# Reading a nanobody interface on a staphylococcal dehydrogenase

The target is a Staphylococcus protein containing a glycerol-3-phosphate dehydrogenase C-terminal domain, and the sequence may cover just one domain. The binding site consists of helices and their adjoining loops.

Target: NTKGLAISGGDVGGSKNFDAFVEQKVDVAKGFGIDEDVARRLASKYGSNVDELFNIAQTFQYHDSKLPLEIYVELVYSIQQEMVYKPNDFLVRRSGKMYFNIKDVLDYKDAVIDIMADMLDYSPAQIEAYTEEVEQAIKEAQHGNNQPAVKE

Starting nanobody: EVQLLESGGGLVQPGGSLRLSCAASGRTDSLNLMGWFRQAPGKGREFVATIRVDNGAKYYGDSVKGRFTISRDNSKNTAYLQMNSLRAEDTAVYYCAAIVIDRLAKLDLTATMYWGQGTQVTVSS

Predicted structure:
């Protein structure tokens, strides 16, 4: 699980060199038709790896997707580059924190499962089992989890 | 595979104009986006302009907006970059770029970026 890594190469937030890097990637993202705010968040999170997310974004129009572009590219990247296999691997961090706020999980879980089922060729039994795992994670988050809400 | 062939570079005085062409050949039926990036000596590649194949939407870098115009001839799979009011700062190697979308399975899509060899534009007083 690589969800704990923010930026390859050891960069820290707030440095002038990192800020300039991020803004250069935002400029590049304009060429791919990606909103500046989305591009800035992705570049900050993925560092130099963000170029691959920009490429993935070009496939967004071919999906009947109920996901926002930002979540879509993060999902596809996680499958292709981070060896994510189960829906909970994407939706729930190993440390027990919900990757998204509970509202976003509820809004997007079906689309996440559908896309992963297609991309990873899940059997019906896998779909059922993984859906149950997501539902259990939601119940645990609702019943005593002090996790802060993740911004939309 | 897709091959990209640029042409139209050269030497021009400040305030002058050039028109770059990029002809795509090979698997052109899966082209998604064509465009131009540039690289000046000692700098990284800078976005210049792109055009989407499906709907014709155009995007420009801030430094060229208002001076450069991208267009595409769909029948020839060729993108053009009209460069007006050229400045010394526009001196660079200009690379054509294209994105091809491949469908490997139902929803298993891959985007691949191809680059041309580059054409030199020199703006010299």
């Amino acid at each position: 699980n690589t969800k704990g890594l923010a930026i390859s190469g050891g960069d820290v937030g707030g440095s002038k060199n990192f800020d300039a890097f991020v803004e250069q990637k935002v400029d590049v993202a304009k060429g791919f038709g990606i909103d500046e705010d989305v591009a800035r968040r992705l570049a900050s999170k993925y560092g130099s790896n963000v170029d691959e997310l920009f490429n993935i974004a070009q496939t967004f129009q071919y999906h009947d997707s109920k996901l926002p572009l930002e979540i879509y590219v993060e999902l596809v990247y996680s499958i292709q580059q981070e060896m994510v296999y189960k829906p909970n691997d994407f939706l729930v961090r190993r440390s027990g924190k919900m990757y998204f706020n509970i509202k976003d999980v509820l809004d997007y879980k079906d689309a996440v499962i559908d896309i992963m089922a297609d991309m990873l060729d899940y059997s019906p039994a896998q779909i059922e089992a993984y859906t149950e795992e997501v539902e259990q994670a939601i119940k645990e988050a609702q019943h005593g989890n002090n996790q802060p809400a993740v911004k939309e | 595979e897709v091959q990209l062939l640029e042409s139209g570079g050269g030497l021009v005085q400040p305030g002058g104009s050039l028109r770059l062409s990029c002809a795509a050949s090979g698997r052109t039926d899966s082209l998604n986006l064509m465009g131009w990036f540039r690289q000046a000596p000692g700098k990284g590649r800078e976005f210049v302009a792109t055009i989407r194949v499906d709907n014709g939407a155009k995007y420009y870098g801030d430094s060229v907006k208002g001076r450069f115009t991208i267009s595409r001839d769909n029948s020839k799979n060729t993108a053009y970059l009209q460069m007006n009011s050229l400045r010394a700062e526009d001196t660079a190697v200009y690379y054509c770029a294209a994105i091809v979308i491949d469908r490997l399975a139902k929803l298993d899509l891959t985007a691949t970026m191809y680059w041309g060899q580059g054409t030199q534009v020199t703006v010299s007083s």

Numbering is sequential along each chain, not by an antibody scheme. The nanobody begins against target residues 28–33, 55–63 and Asp118. All structures and binding outcomes here are computed estimates, and none has been measured. Each round edits the parent, the best binder so far, which stays unless a variant replaces it.

## Round 1: L33G

Binder Leu33, in CDR1, only grazes target Gly31, Phe32 and Gln58. Can glycine stand in?

Prediction: Binding is greatly reduced, and no reliable pose emerges. Leucine may support the neighboring loops more than its light contacts suggest.

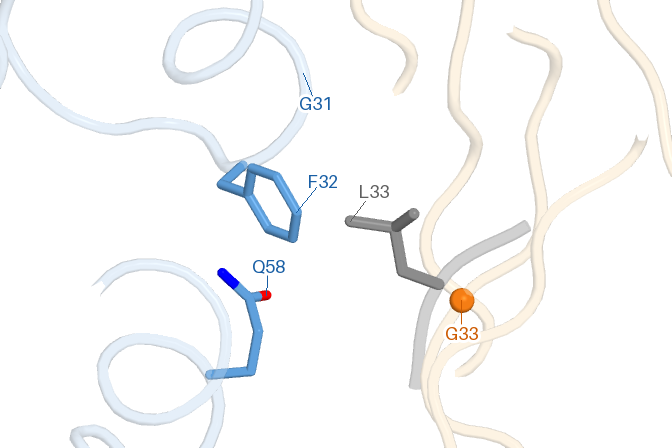
L33G beside target Gly31, Phe32 and Gln58, with the old side chain gray, the new orange and the target blue. In every panel, a dashed line is a polar contact in that particular model; a bond that most other predictions lack is treated as absent in the text.

## Round 2: T50L, Y59H, A111L

In CDR2, Thr50 hydrogen-bonds to the target's Gly31 backbone and Tyr59 lies against target Gly33. In CDR3, Ala111 meets target Asn55. What if all three change?

Prediction: The combination is very harmful, leaving the pose uncertain. A lost hydroxyl or crowding by leucine could contribute, but no edit is isolated.

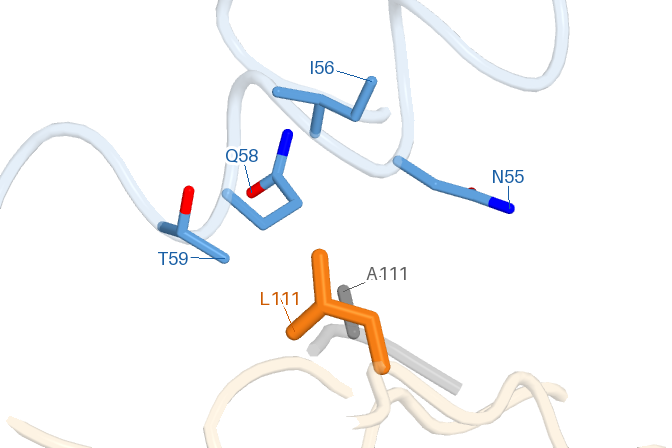
A111L overlaid on the parent's pose near target Asn55, Gln58 and Thr59.

## Round 3: R52F

Arg52, in CDR2, hydrogen-bonds to target Gln58 and Gln61. What does trading those bonds for a ring do?

Prediction: Binding is improved, and R52F is carried forward. Phe52 packs against target Phe32 and Gln58, while binder Leu33 and Tyr59 gain contacts. Covering an aromatic patch probably outweighs the lost bonds.

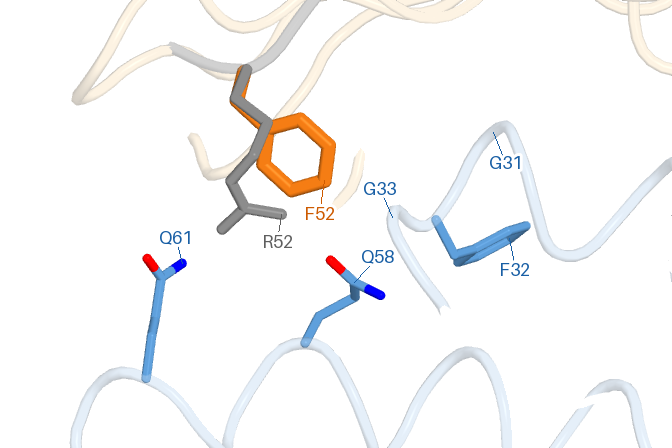
R52F near target Phe32, Gln58 and Gln61.

## Round 4: L109Y

Leu109, in CDR3, rests on target Thr59, Tyr62 and His63. How does tyrosine compare?

Prediction: The edit is harmless but is not kept. Tyr109 still covers Thr59 and Tyr62, apparently enough to tolerate losing His63 and binder Ile101's contact with Thr59.

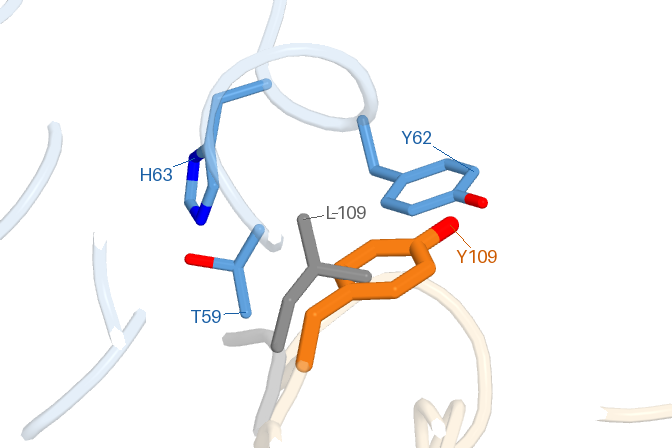
L109Y near target Thr59, Tyr62 and His63.

## Round 5: L33Q

Binder Leu33 now touches target Gln58. Would a polar amide suit that neighbor?

Prediction: Binding falls sharply, with no dependable pose. Perhaps this position needs hydrophobic bulk, which neither glutamine nor glycine supplies.

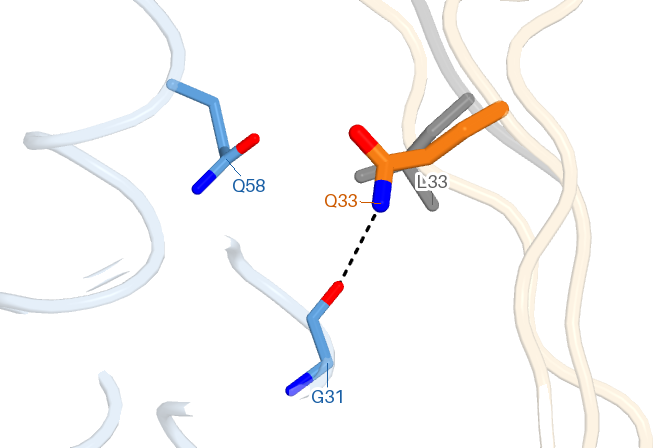
L33Q near target Gly31 and Gln58.

## Round 6: A111Y

Binder Ala111 brushes target Asn55, Gln58 and Thr59. What happens with a much larger side chain?

Prediction: The edit is very harmful, and the model finds no convincing placement. Alanine probably sits too near the helix to leave room for a ring.

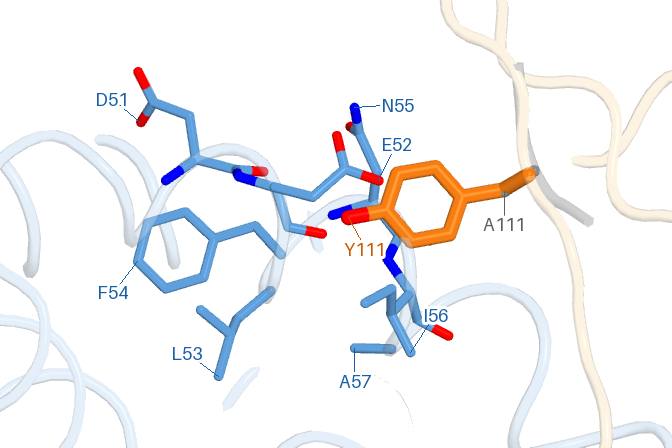
A111Y overlaid on the parent's pose near target residues 51–57.

## Round 7: N32H

Asn32, in CDR1, hydrogen-bonds to target Gln58 and Gln61. What does histidine make of this spot?

Prediction: The edit is helpful and joins the parent. His32 keeps both bonds, adds one to target Tyr62 and packs against all three residues. Binder Asp54 and the Ala111 backbone also gain bonds. A polar ring likely suits a surface offering both bonding and packing.

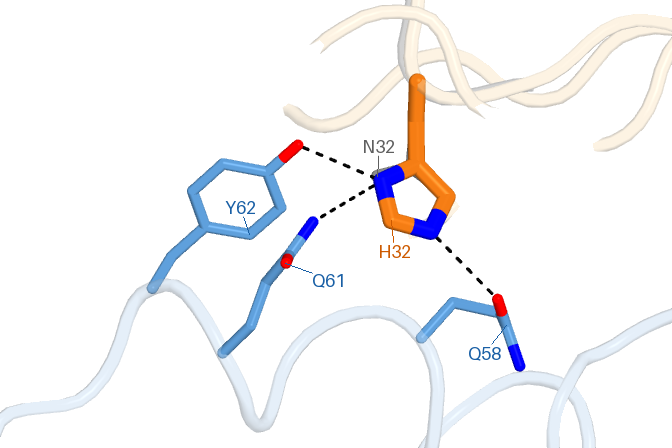
N32H near target Gln58, Gln61 and Tyr62.

## Round 8: L33V

Binder Leu33 now leans on target Phe32. Will a shorter hydrophobic residue do?

Prediction: Binding is reduced. Val33 hardly reaches Phe32, and neighboring binder His32 loses its bond and packing with target Tyr62. Leucine's length may help position the loop.

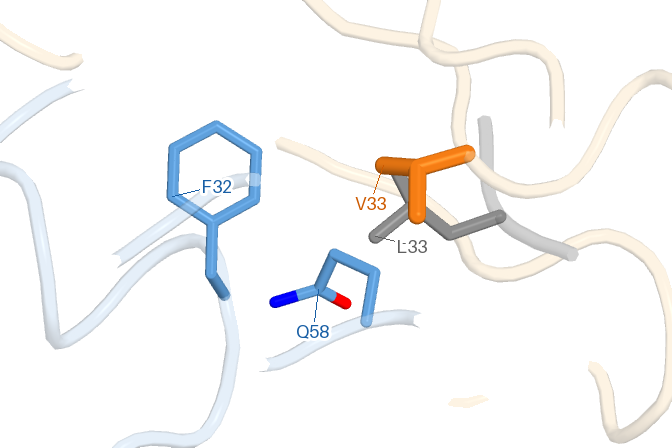
L33V near target Phe32 and Gln58.

## Round 9: L109Q

Binder Leu109 covers target Thr59, Tyr62 and His63. Can glutamine take over?

Prediction: A large loss of binding follows, with no trustworthy pose. Since tyrosine is tolerated, this patch probably wants a broad nonpolar surface that an amide lacks.

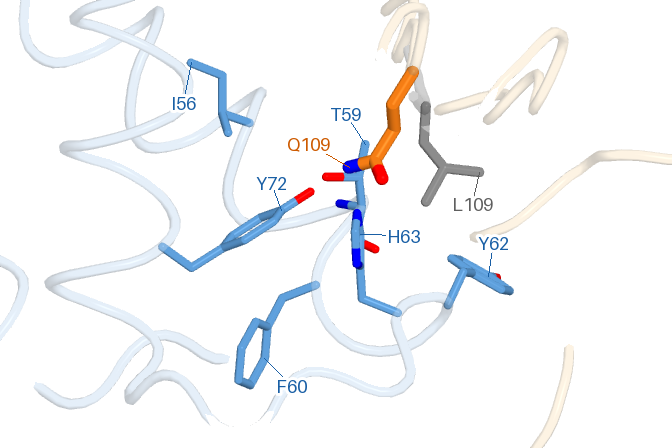
L109Q overlaid on the parent's pose near target Thr59, Tyr62 and His63.

## Round 10: L33Y

Binder Leu33 contacts the ring of target Phe32. How would a second ring fare?

Prediction: The edit is harmful. Tyr33 packs against target Gly31 and Phe32 and bonds to the Val28 backbone, but in a different pose. The original arrangement seems to fit leucine's size and shape best.

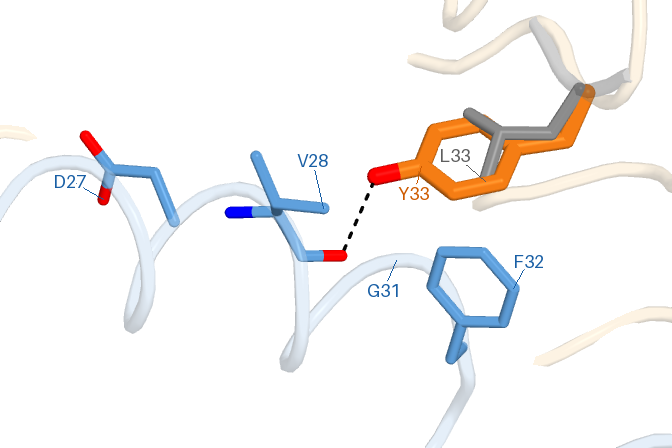
L33Y near target Val28, Gly31 and Phe32, with the old binder overlaid on the new pose.

## Round 11: R103M

Arg103, in CDR3, hydrogen-bonds to the target's Tyr62 backbone. What follows from substituting methionine?

Prediction: Binding is reduced. Met103 finds no lasting contact, and binder His32 loses its bonds to target Gln61 and Tyr62. These combined losses may outweigh new framework contacts.

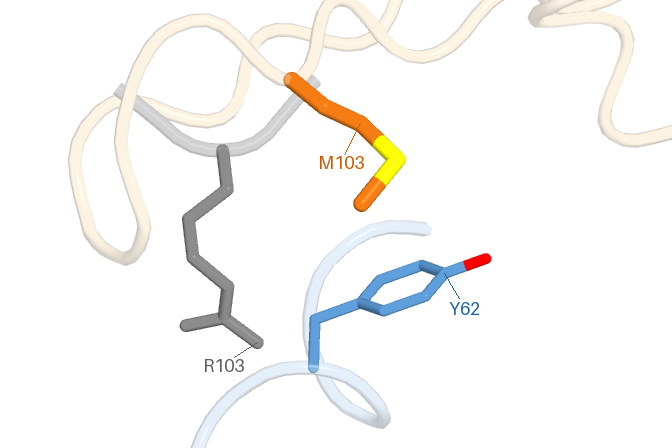
R103M near target Tyr62.

## Round 12: D54I

Asp54, in CDR2, hydrogen-bonds to target Tyr62. What if it becomes hydrophobic?

Prediction: Binding is essentially unchanged, so the parent stays. Ile54 packs against Tyr62, apparently compensating for the bond.

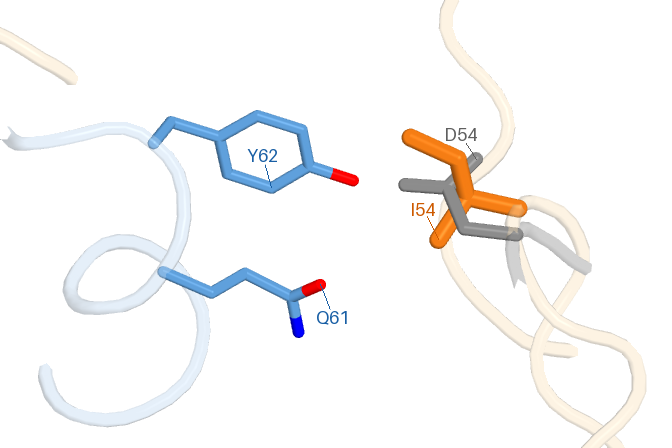
D54I near target Gln61 and Tyr62.

## Round 13: D54T, L107Y

Binder Asp54 bonds to target Tyr62. Leu107, in CDR3, lies against target His63, Asp114, Ile115 and Asp118. How do threonine and tyrosine fare together?

Prediction: Binding is improved, and both edits are kept. Thr54 bonds to target Gln61, which loses its bond with binder His32. Tyr107 retains leucine's packing partners, adds target Ser65 and bonds to Asp64. The ring plausibly fills this partly polar site better, though credit cannot be divided.

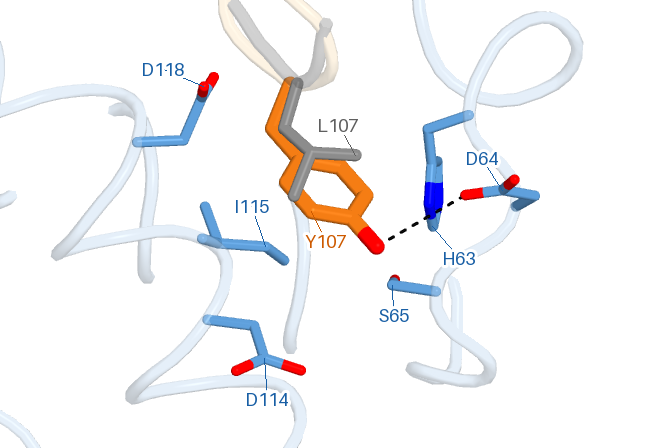
L107Y near target His63, Asp64, Ser65, Ile115 and Asp118.

## Round 14: I101Y, L109A, A111Q

In CDR3, Ile101 packs against target Gln58, Thr59 and Tyr62, Leu109 against the latter two, and Ala111 against Asn55. What does redistributing their bulk do?

Prediction: The trio is very harmful. The pose shifts, and although Gln111 bonds to Asn55, Tyr101 and Ala109 only skim the target. Lost packing is the likely cost, with no single edit to blame.

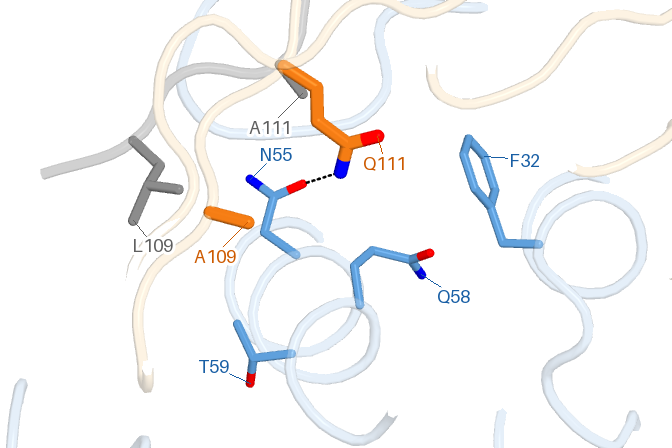
A111Q and L109A near target Asn55, Gln58 and Thr59, with the old binder overlaid on the new pose.

## Round 15: R103Q, L104R, A105S

In CDR3, Arg103 bonds to the target's Tyr62 backbone, Leu104 has no regular partner, and Ala105 grazes target Asp118. What comes of changing all three?

Prediction: The set is helpful and enters the parent. Ser105 bonds to Asp118, Gln103 scarcely meets Tyr62, and Arg104 makes no persistent contact. Framework Phe37 and Trp115 gain target Ile7. Serine's hydroxyl may contribute, though it is not tested alone, and arginine's bond appears dispensable in this combination.

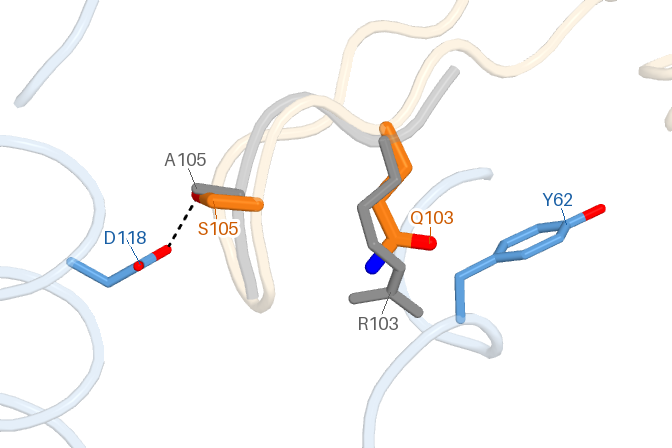
R103Q and A105S near target Tyr62 and Asp118.

## Round 16: T54S, I101Y

Binder Thr54 bonds to target Gln61, while Ile101 spans target Gln58, Thr59 and Tyr62. How do serine and tyrosine compare?

Prediction: Binding is reduced. Ser54 keeps its bond, but Tyr101 packs only against Tyr62. That lost coverage is the likelier cause, although the edits are not separated.

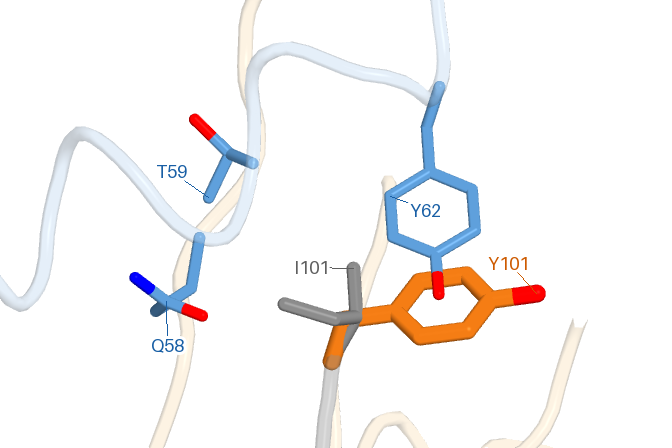
I101Y near target Gln58, Thr59 and Tyr62.

## Round 17: Y107D

Binder Tyr107 contacts target His63, Ser65, Asp114, Ile115 and Asp118. What does aspartate do here?

Prediction: Binding is greatly reduced, and no clear pose remains. Aspartate removes the ring and would bring negative charge near two target carboxylates, both plausible penalties.

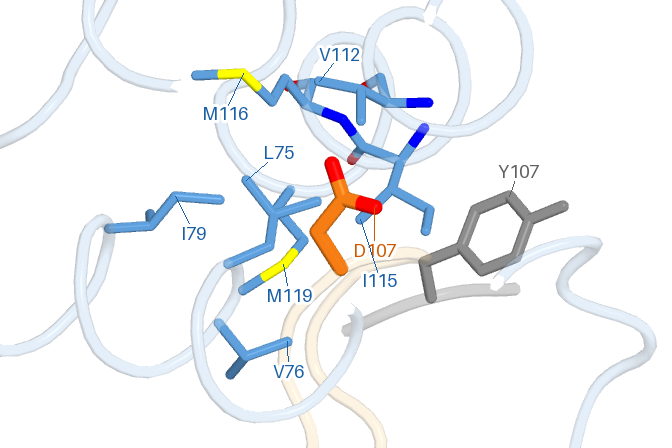
Y107D overlaid on the parent's pose near target Val112, Ile115 and Met119.

## Round 18: L33V, D108T, L109H

Binder Leu33 meets target Phe32, the Asp108 backbone bonds to target Asp118, and Leu109 covers target Thr59 and Tyr62. What is their joint replacement worth?

Prediction: These edits are very harmful together. Thr108 and His109 each add a hydrogen bond, but Val33 loses Phe32 and the framework loses target Ile7. L33V is already unfavorable alone, though the contacts do not fully explain so large a drop.

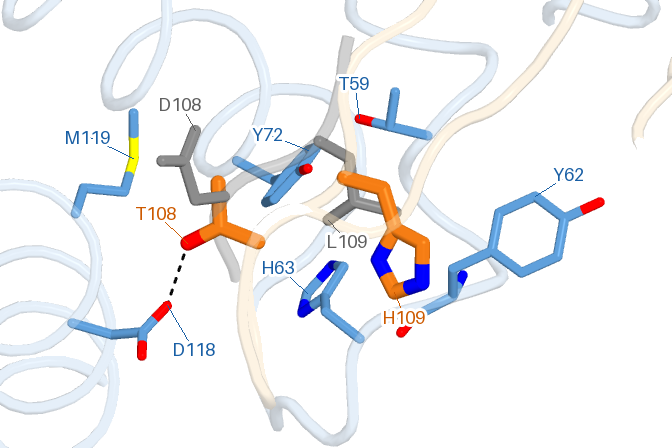
L109H and D108T near target Thr59, Tyr62 and Asp118.

## What this target wants

The best design comes from round 15 and carries N32H, R52F, D54T, R103Q, L104R, A105S and L107Y. Its predicted binding is greatly improved over the start, with a confidently modelled interface.

Final nanobody: EVQLLESGGGLVQPGGSLRLSCAASGRTDSLHLMGWFRQAPGKGREFVATIFVTNGAKYYGDSVKGRFTISRDNSKNTAYLQMNSLRAEDTAVYYCAAIVIDQRSKYDLTATMYWGQGTQVTVSS

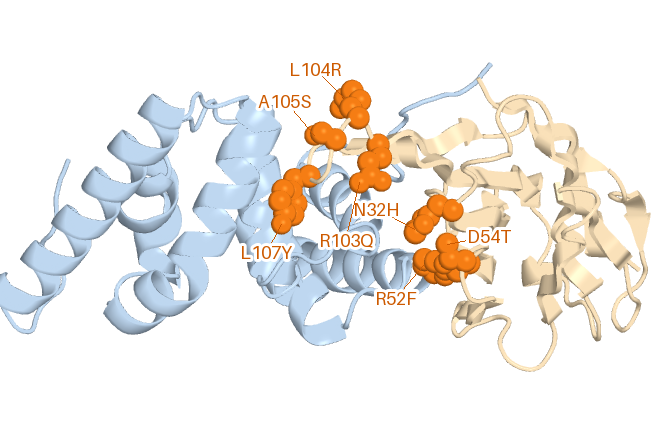
The final complex, with the target pale blue, the binder pale orange and changed side chains as orange spheres.

The predictions favor hydrophobic cover for target Phe32, supplied by binder Leu33, Phe37, Phe52, Ile99 and Met113. Around target Gln58 to Tyr62, they favor a polar ring at binder position 32, isoleucine at 101 and leucine or tyrosine at 109, with small Ala111 beside target Asn55. Position 54 is more forgiving. Near target Asp118, the favored design combines Tyr107's packing with Ser105's hydrogen bond.

They argue against any tested replacement of binder Leu33, bulk at 111, glutamine at 109 and aspartate at 107. Extra hydrogen bonds are not expected to rescue a design that gives up its close packing.